Biochemist: Our target is a bacterial protein with an HxlR-type helix-turn-helix domain, and the binder is a nanobody, numbered sequentially along its chain.

The target: MAKQTTAKPSSTGGCPLLECLSVIGGAWGPSIIWNLSHGPMRFSELKSSITQVSPKVLTTRLKELEANGVVDRRVLDTSPPSVEYSLNEFGHRLVPAIEAIAKVGMDICAAREAEKETAA

The starting nanobody: EVQLVESGGGLVQPGGSLTLSCAASGFAVSKYTTAWYRQAPGKKRELVAGVFARDNTEYMDSVKGRFTISRDNAKNSVYLQMNSLRAEDTAVYYCAAFSFDPTESNYWGQGTLVTVSS

Folding the sequences together gives this model.
Amino acid sequence: MAKQTTAKPSSTGGCPLLECLSVIGGAWGPSIIWNLSHGPMRFSELKSSITQVSPKVLTTRLKELEANGVVDRRVLDTSPPSVEYSLNEFGHRLVPAIEAIAKVGMDICAAREAEKETAA
Amino acid sequence: EVQLVESGGGLVQPGGSLTLSCAASGFAVSKYTTAWYRQAPGKKRELVAGVFARDNTEYMDSVKGRFTISRDNAKNSVYLQMNSLRAEDTAVYYCAAFSFDPTESNYWGQGTLVTVSS
Repeated sequence: MAKQTTAKPSSTGGCPLLECLSVIGGAWGPSIIWNLSHGPMRFSELKSSITQVSPKVLTTRLKELEANGVVDRRVLDTSPPSVEYSLNEFGHRLVPAIEAIAKVGMDICAAREAEKETAA
Repeated sequence: EVQLVESGGGLVQPGGSLTLSCAASGFAVSKYTTAWYRQAPGKKRELVAGVFARDNTEYMDSVKGRFTISRDNAKNSVYLQMNSLRAEDTAVYYCAAFSFDPTESNYWGQGTLVTVSS
């Protein structure tokens, strides 16, 4: 029997951890959700807040978050028309989860910072 | 240039109070997760209190009810009110700011010493 190099679980449906990780796991995903946790933002405001993301990558990630039911996109009645992004109810529920992961990361950063001071 | 500058440390008797201040420049504290850490000699640096999204605050268990973190966005500052101080609170206290933007640095102040002793 040949190696199962193409075999992978055909379904991860029902695994809550994998569902959550699939939603937030792309580059810039947590940063977008974090920024939107403060309120709705236009594309240009998001781009300014996430200084190193390219417009193309930001567009792609916003489309993915919208498709995953995390972000709502609204066309504003302005002249010319403008687009506003916001977290929906599911997106807001992701914020505490992202914060919990970030809190662990902060402690890792704190330990590394303390090591720099003792080595100096 | 980005800076975090702590102040307000000093010598205080057990049961006393101190207010630590952290003044930020070069970025808006409202856009960062901001926190106070402390480190006693020979100990790991530990989270004391933090301000997260939507002004959600969290505290280490041993300081709950005694310490209060607050953020003043207009003054671009973070504060730690420390009441009912105990000898085990003796440490260098550090203000820190963390961003979720992967290209941004984390920022730390220089620390302010708090000594709780009779």

Where is the site?

Structural biologist: It is mostly helical, taking in the target's Trp34 and a stretch bearing Glu99, Lys103 and Met106, with loops at the edge. All structures and outcomes here are computed, so experiments might show otherwise. Each round is compared with the incumbent, the best design so far.

Biochemist: The binder's Phe98 rests on target Met106, and its Pro102 on target Trp28. True or false: Phe98→Met/Pro102→Leu boosts predicted affinity.

Structural biologist: False; predicted affinity falls. Both positions keep their partners and add target Ala102 and Ala27 respectively, but binder Phe52 leaves target Met106. That loss may matter, though neither mutation can be blamed alone.

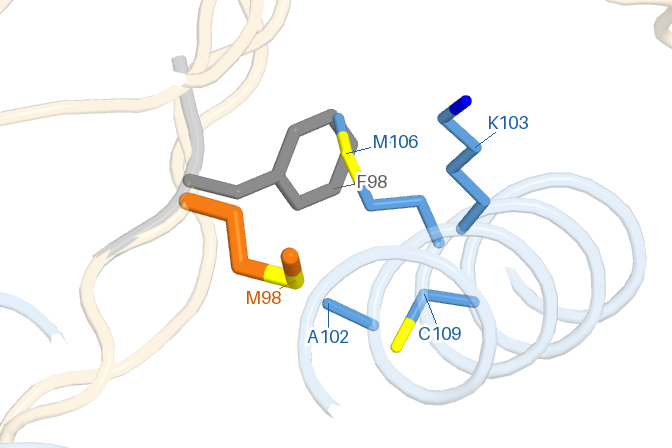
Phe98→Met near target Ala102, Met106 and Cys109, with the old side chain gray, the new one orange and target residues blue. These views use one predicted model apiece and draw its polar contacts as dashes; the discussion ignores those that don't recur across predictions.

Biochemist: Binder Phe100 contacts target Ser31, Trp34, Ile98 and Ala102. Tighter or looser after Phe100→Met?

Structural biologist: Neither, really, in the prediction, so the incumbent stays. Methionine keeps a backbone hydrogen bond to target Ser31 and still covers Trp34 and Ala102, which may be all this hydrophobic patch needs.

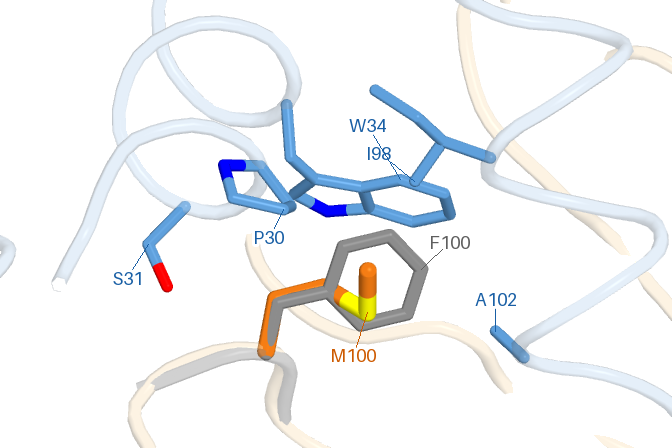
Phe100→Met beside target Ser31, Trp34, Ile98 and Ala102.

Biochemist: Binder Phe52 and Phe98 both lean on target Met106. Is Phe52→His/Phe98→Ile a help, a hindrance or neither?

Structural biologist: A predicted hindrance. The variant cannot be placed reliably, so its contacts are unknown. Possibly a polar ring and a branched chain enclose the methionine less well than two phenyl rings.

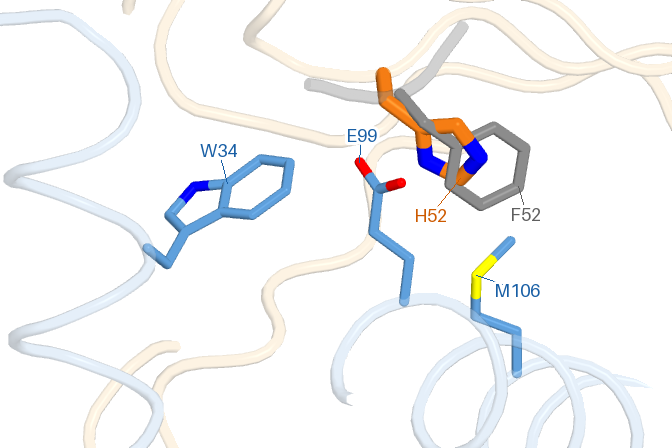
Phe52→His, overlaid on the earlier design's pose, near target Trp34, Glu99 and Met106.

Biochemist: Binder Asn56 only grazes target Glu99. Does Asn56→Arg push affinity up or down?

Structural biologist: Up, as modelled, and the mutation is kept. The longer, positive side chain forms a salt bridge with Glu99. That apparently outweighs losses elsewhere, including hydrogen bonds to target Ser31 and Ser37.

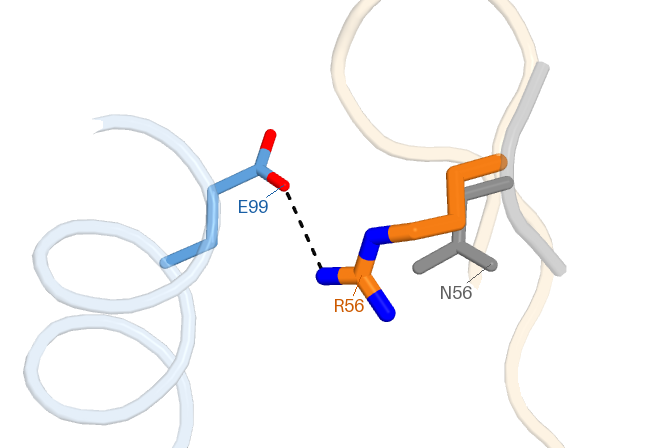
Asn56→Arg beside target Glu99.

Biochemist: Binder Ala53 sits against target Trp34, its backbone hydrogen-bonded to Glu99. Will the target be held less tightly after Ala53→Leu?

Structural biologist: Yes, less tightly, by prediction. Leucine retains both interactions and also meets target Val95, so the contacts don't explain the drop. Crowding is one possibility.

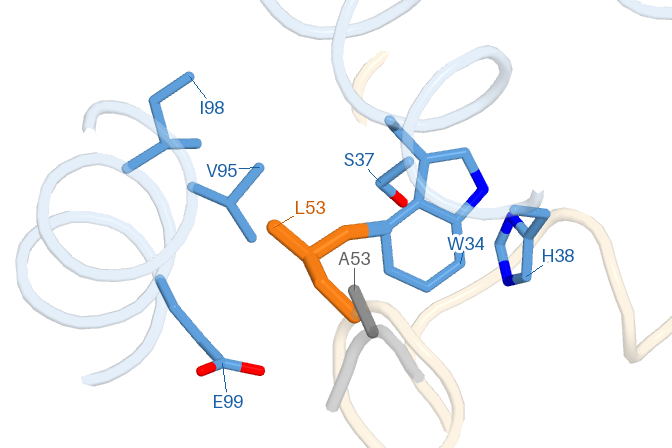
Ala53→Leu among target Trp34, Val95 and Glu99.

Biochemist: Binder Asp101 lies against target Trp28. Would Asp101→Asn make a stronger or weaker binder?

Structural biologist: Stronger, the predictions say, making this the incumbent. Asparagine contacts target Trp34 and hydrogen-bonds to Asn35 and the Ser49 backbone, while binder Phe100 regains its bond to target Ser31. An amide can donate hydrogen bonds where a carboxylate cannot, which probably suits these partners.

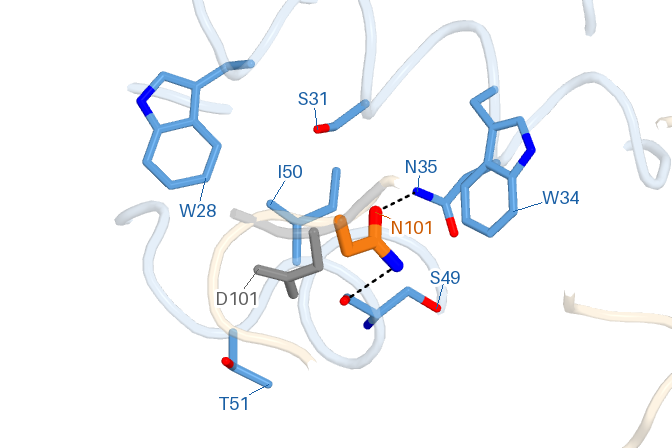
Asp101→Asn with target Trp28, Trp34, Asn35 and Ser49.

Biochemist: Binder Ser30 just brushes target His38, and Asn101 has those bonds. True or false: Ser30→Ile/Asn101→Asp raises affinity.

Structural biologist: False; computed affinity drops. Isoleucine still hardly reaches His38, while aspartate gives up the bonds to target Asn35 and Ser49. Given the previous round, the reversal at 101 is the likelier cause.

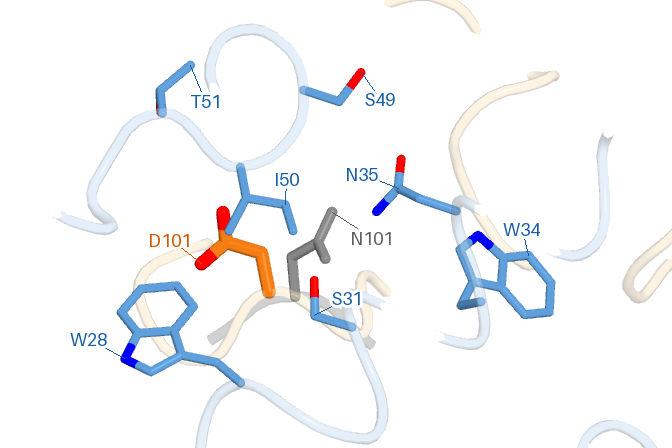
Asn101→Asp near target Ser31, Asn35 and Ser49.

Biochemist: Binder Ser99 makes only glancing contact with target Trp34. Tighter or looser after Ser99→Asp?

Structural biologist: Far looser, as predicted. Aspartate finds no lasting partner, binder Asn101 slips off target Trp34, and binder Thr103 off target Gln52. An unpaired charge here may disturb the whole CDR3 loop.

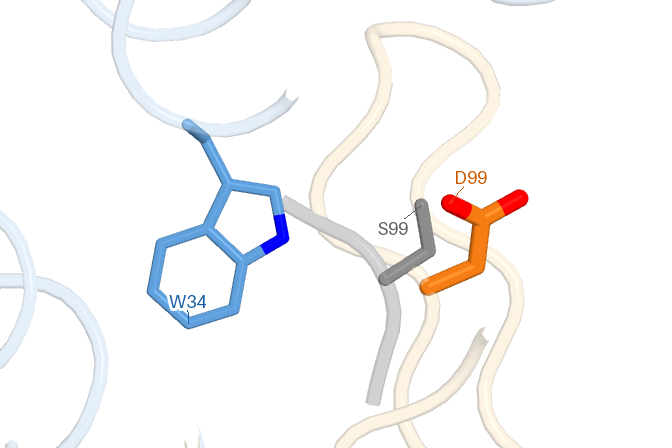
Ser99→Asp beside target Trp34.

Biochemist: Binder Phe98 touches target Met106, and binder Asn101 engages target Trp34, Asn35 and Ser49. What is your verdict on Phe98→Leu/Asn101→Phe: help, hindrance or neither?

Structural biologist: A large predicted hindrance, with no trustworthy pose to inspect. Phenylalanine cannot supply the amide's hydrogen bonds, and leucine offers less surface than a ring, so either could contribute.

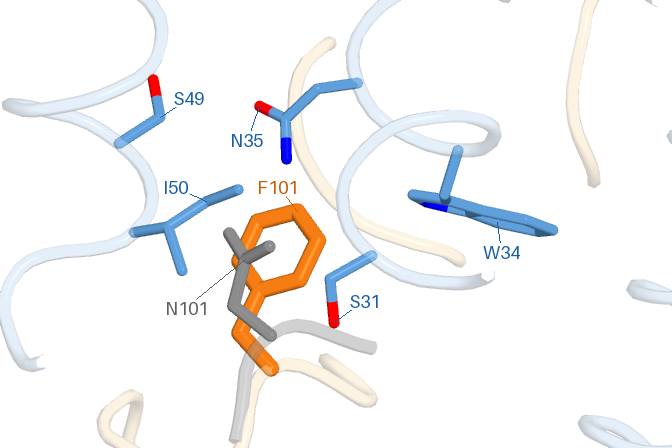
Asn101→Phe with target Trp34, Asn35 and Ser49.

Biochemist: Binder Thr33 meets target Met106, and binder Thr103 meets target Gln52. Does Thr33→Ile/Thr103→Gly move affinity up or down?

Structural biologist: Up, by computation, and both mutations carry forward. Isoleucine spans target Trp34 and Met106, while the glycine backbone hydrogen-bonds to Gln52. Better hydrophobic packing and a more pliable loop are both plausible, but their shares can't be separated.

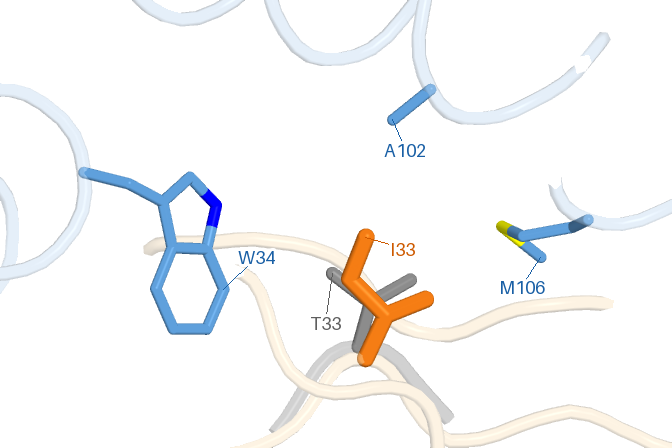
Thr33→Ile among target Trp34, Ala102 and Met106.

Biochemist: Binder Arg56 pairs with target Glu99. Is the target bound less tightly after Arg56→Tyr?

Structural biologist: Yes, modelled binding weakens. Tyrosine makes no persistent target contact, and losing the salt bridge is the likely cost.

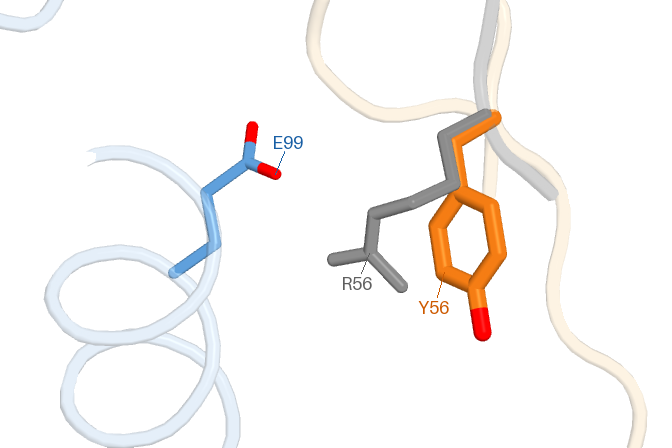
Arg56→Tyr near target Glu99.

Biochemist: Binder Phe52 now lies across target Glu99, Lys103 and Met106. With Phe52→Ser, would you call the binder stronger or weaker?

Structural biologist: Much weaker, in the prediction. Serine merely skims target Trp34, and binder Ala53 loses its backbone bond to target Glu99. The ring probably both covers the helix and steadies its own loop, CDR2.

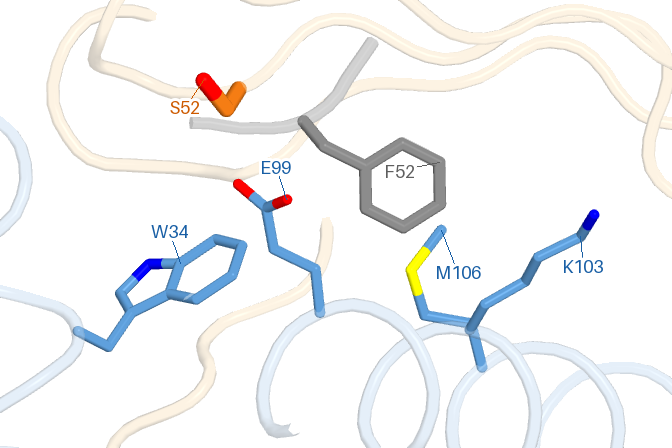
Phe52→Ser with target Trp34, Glu99, Lys103 and Met106.

Biochemist: Binder Ser30 still skirts target His38, and binder Arg56 has its salt bridge. True or false: Ser30→Tyr/Arg56→Tyr improves affinity.

Structural biologist: False; expected affinity goes down. Binder Tyr30 adds no real contact, and Tyr56 again fails to hold target Glu99, a change already unfavorable by itself.

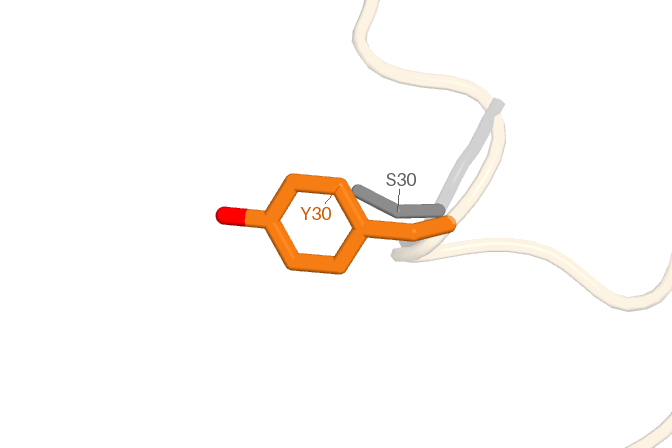
Ser30→Tyr, with no target residue close enough to draw.

Biochemist: Binder Thr57 has no regular target partner, while Phe100 contacts target Trp34, Ile98, Glu99 and Ala102 and bonds to Ser31. Tighter or looser after Thr57→Lys/Phe100→Met?

Structural biologist: Tighter, as computed, so both join the incumbent. Lysine finds no partner either, and methionine keeps only target Ser31, Trp34 and Ala102, so contacts don't account for the gain. Methionine alone is neutral in the starting design, but that different background prevents crediting lysine outright.

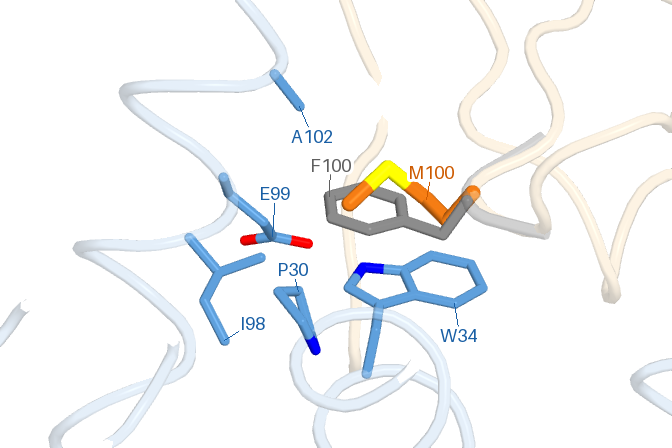
Phe100→Met near target Trp34, Ile98, Glu99 and Ala102.

Biochemist: Binder Asn101 bonds to target Asn35 and Ser49 and touches Ile50; binder Asn106 scarcely reaches target Cys109. Does Asn101→His/Asn106→Trp help, hinder or do neither?

Structural biologist: It hinders predicted binding. Histidine preserves those interactions and tryptophan settles on Cys109, though binder Tyr37 loses a hydrogen bond to the target's Met106 backbone. The added bulk may shift the fit, but the contacts give no clear answer.

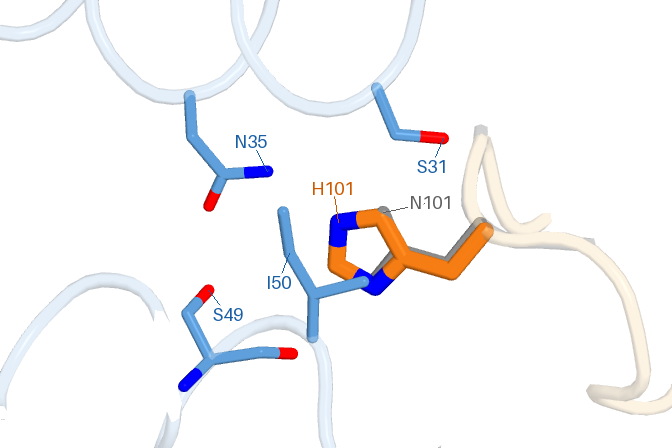
Asn101→His among target Ser31, Asn35, Ser49 and Ile50.

Biochemist: Binder Arg54 rests against target Ser37. In your opinion, does Arg54→His send affinity up or down?

Structural biologist: Neither direction, the predictions suggest, and arginine stays. Histidine hydrogen-bonds to the Ser37 backbone, while binder Ala53 loses touch with target Trp34. The two effects may cancel.

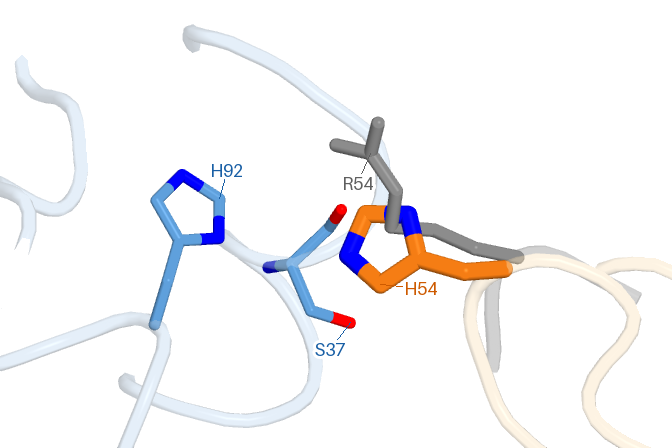
Arg54→His beside target Ser37 and His92.

Biochemist: Binder Tyr32 grazes target Trp34, which binder Ala53 contacts while bonding to target Glu99. Will binding be less tight after Tyr32→Glu/Ala53→Arg?

Structural biologist: Yes, less tight, as modelled. Glutamate remains peripheral, while arginine hydrogen-bonds to target Ser37 and the Trp34 backbone and reaches His38. Those gains don't explain a loss. As with leucine, position 53 may be short of room, though the glutamate could also be responsible.

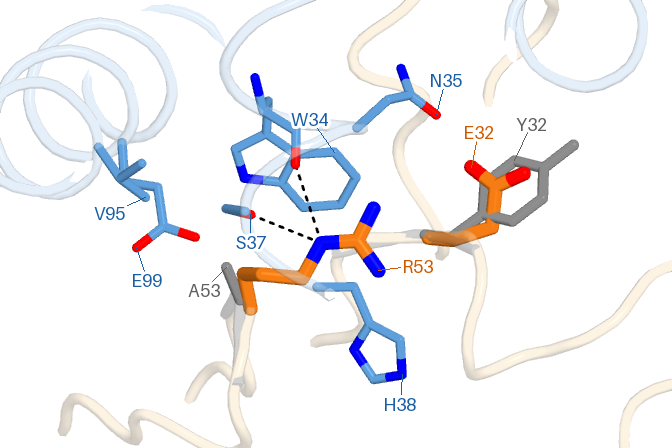
Tyr32→Glu/Ala53→Arg with target Trp34, Ser37, His38 and Glu99.

Biochemist: Which design comes out best overall?

Structural biologist: The one carrying Thr33→Ile/Asn56→Arg/Thr57→Lys/Phe100→Met/Asp101→Asn/Thr103→Gly. Its predicted binding is far better than the starting design's, and its interface is modelled with confidence.

Its sequence: EVQLVESGGGLVQPGGSLTLSCAASGFAVSKYITAWYRQAPGKKRELVAGVFARDRKEYMDSVKGRFTISRDNAKNSVYLQMNSLRAEDTAVYYCAAFSMNPGESNYWGQGTLVTVSS

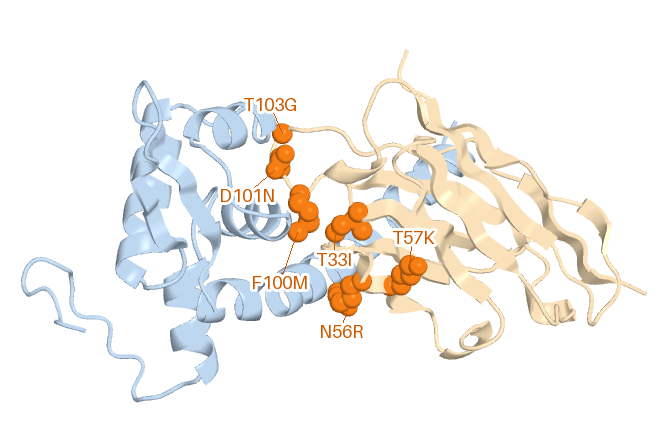
The final complex, with the target pale blue, the binder pale orange and side chains differing from the start as orange spheres.

Biochemist: So what does this target want from a binder?

Structural biologist: The predictions favor a hydrophobic center over target Trp34, Ala102 and Met106. The binder supplies it with Ile33, Phe52, Phe98 and either methionine or phenylalanine at 100. The case for the ring at 52 is clearest, since 33 and 98 change only alongside other positions.

Around that center they favor matched polar groups: arginine at binder 56 for target Glu99, and a neutral amide at binder 101 for target Asn35 and the Ser49 backbone. The best design also pairs binder Gly103 with target Gln52, binder Glu58 with target Lys103, and binder Tyr37 with target Asp107, though none of these is tested alone.

They disfavor aspartate at binder 99 or 101, a small polar residue at 52, tyrosine at 56 and probably anything bulky at 53. Extra contacts alone are a poor guide, because several larger side chains touch more of the target in variants predicted to bind less well.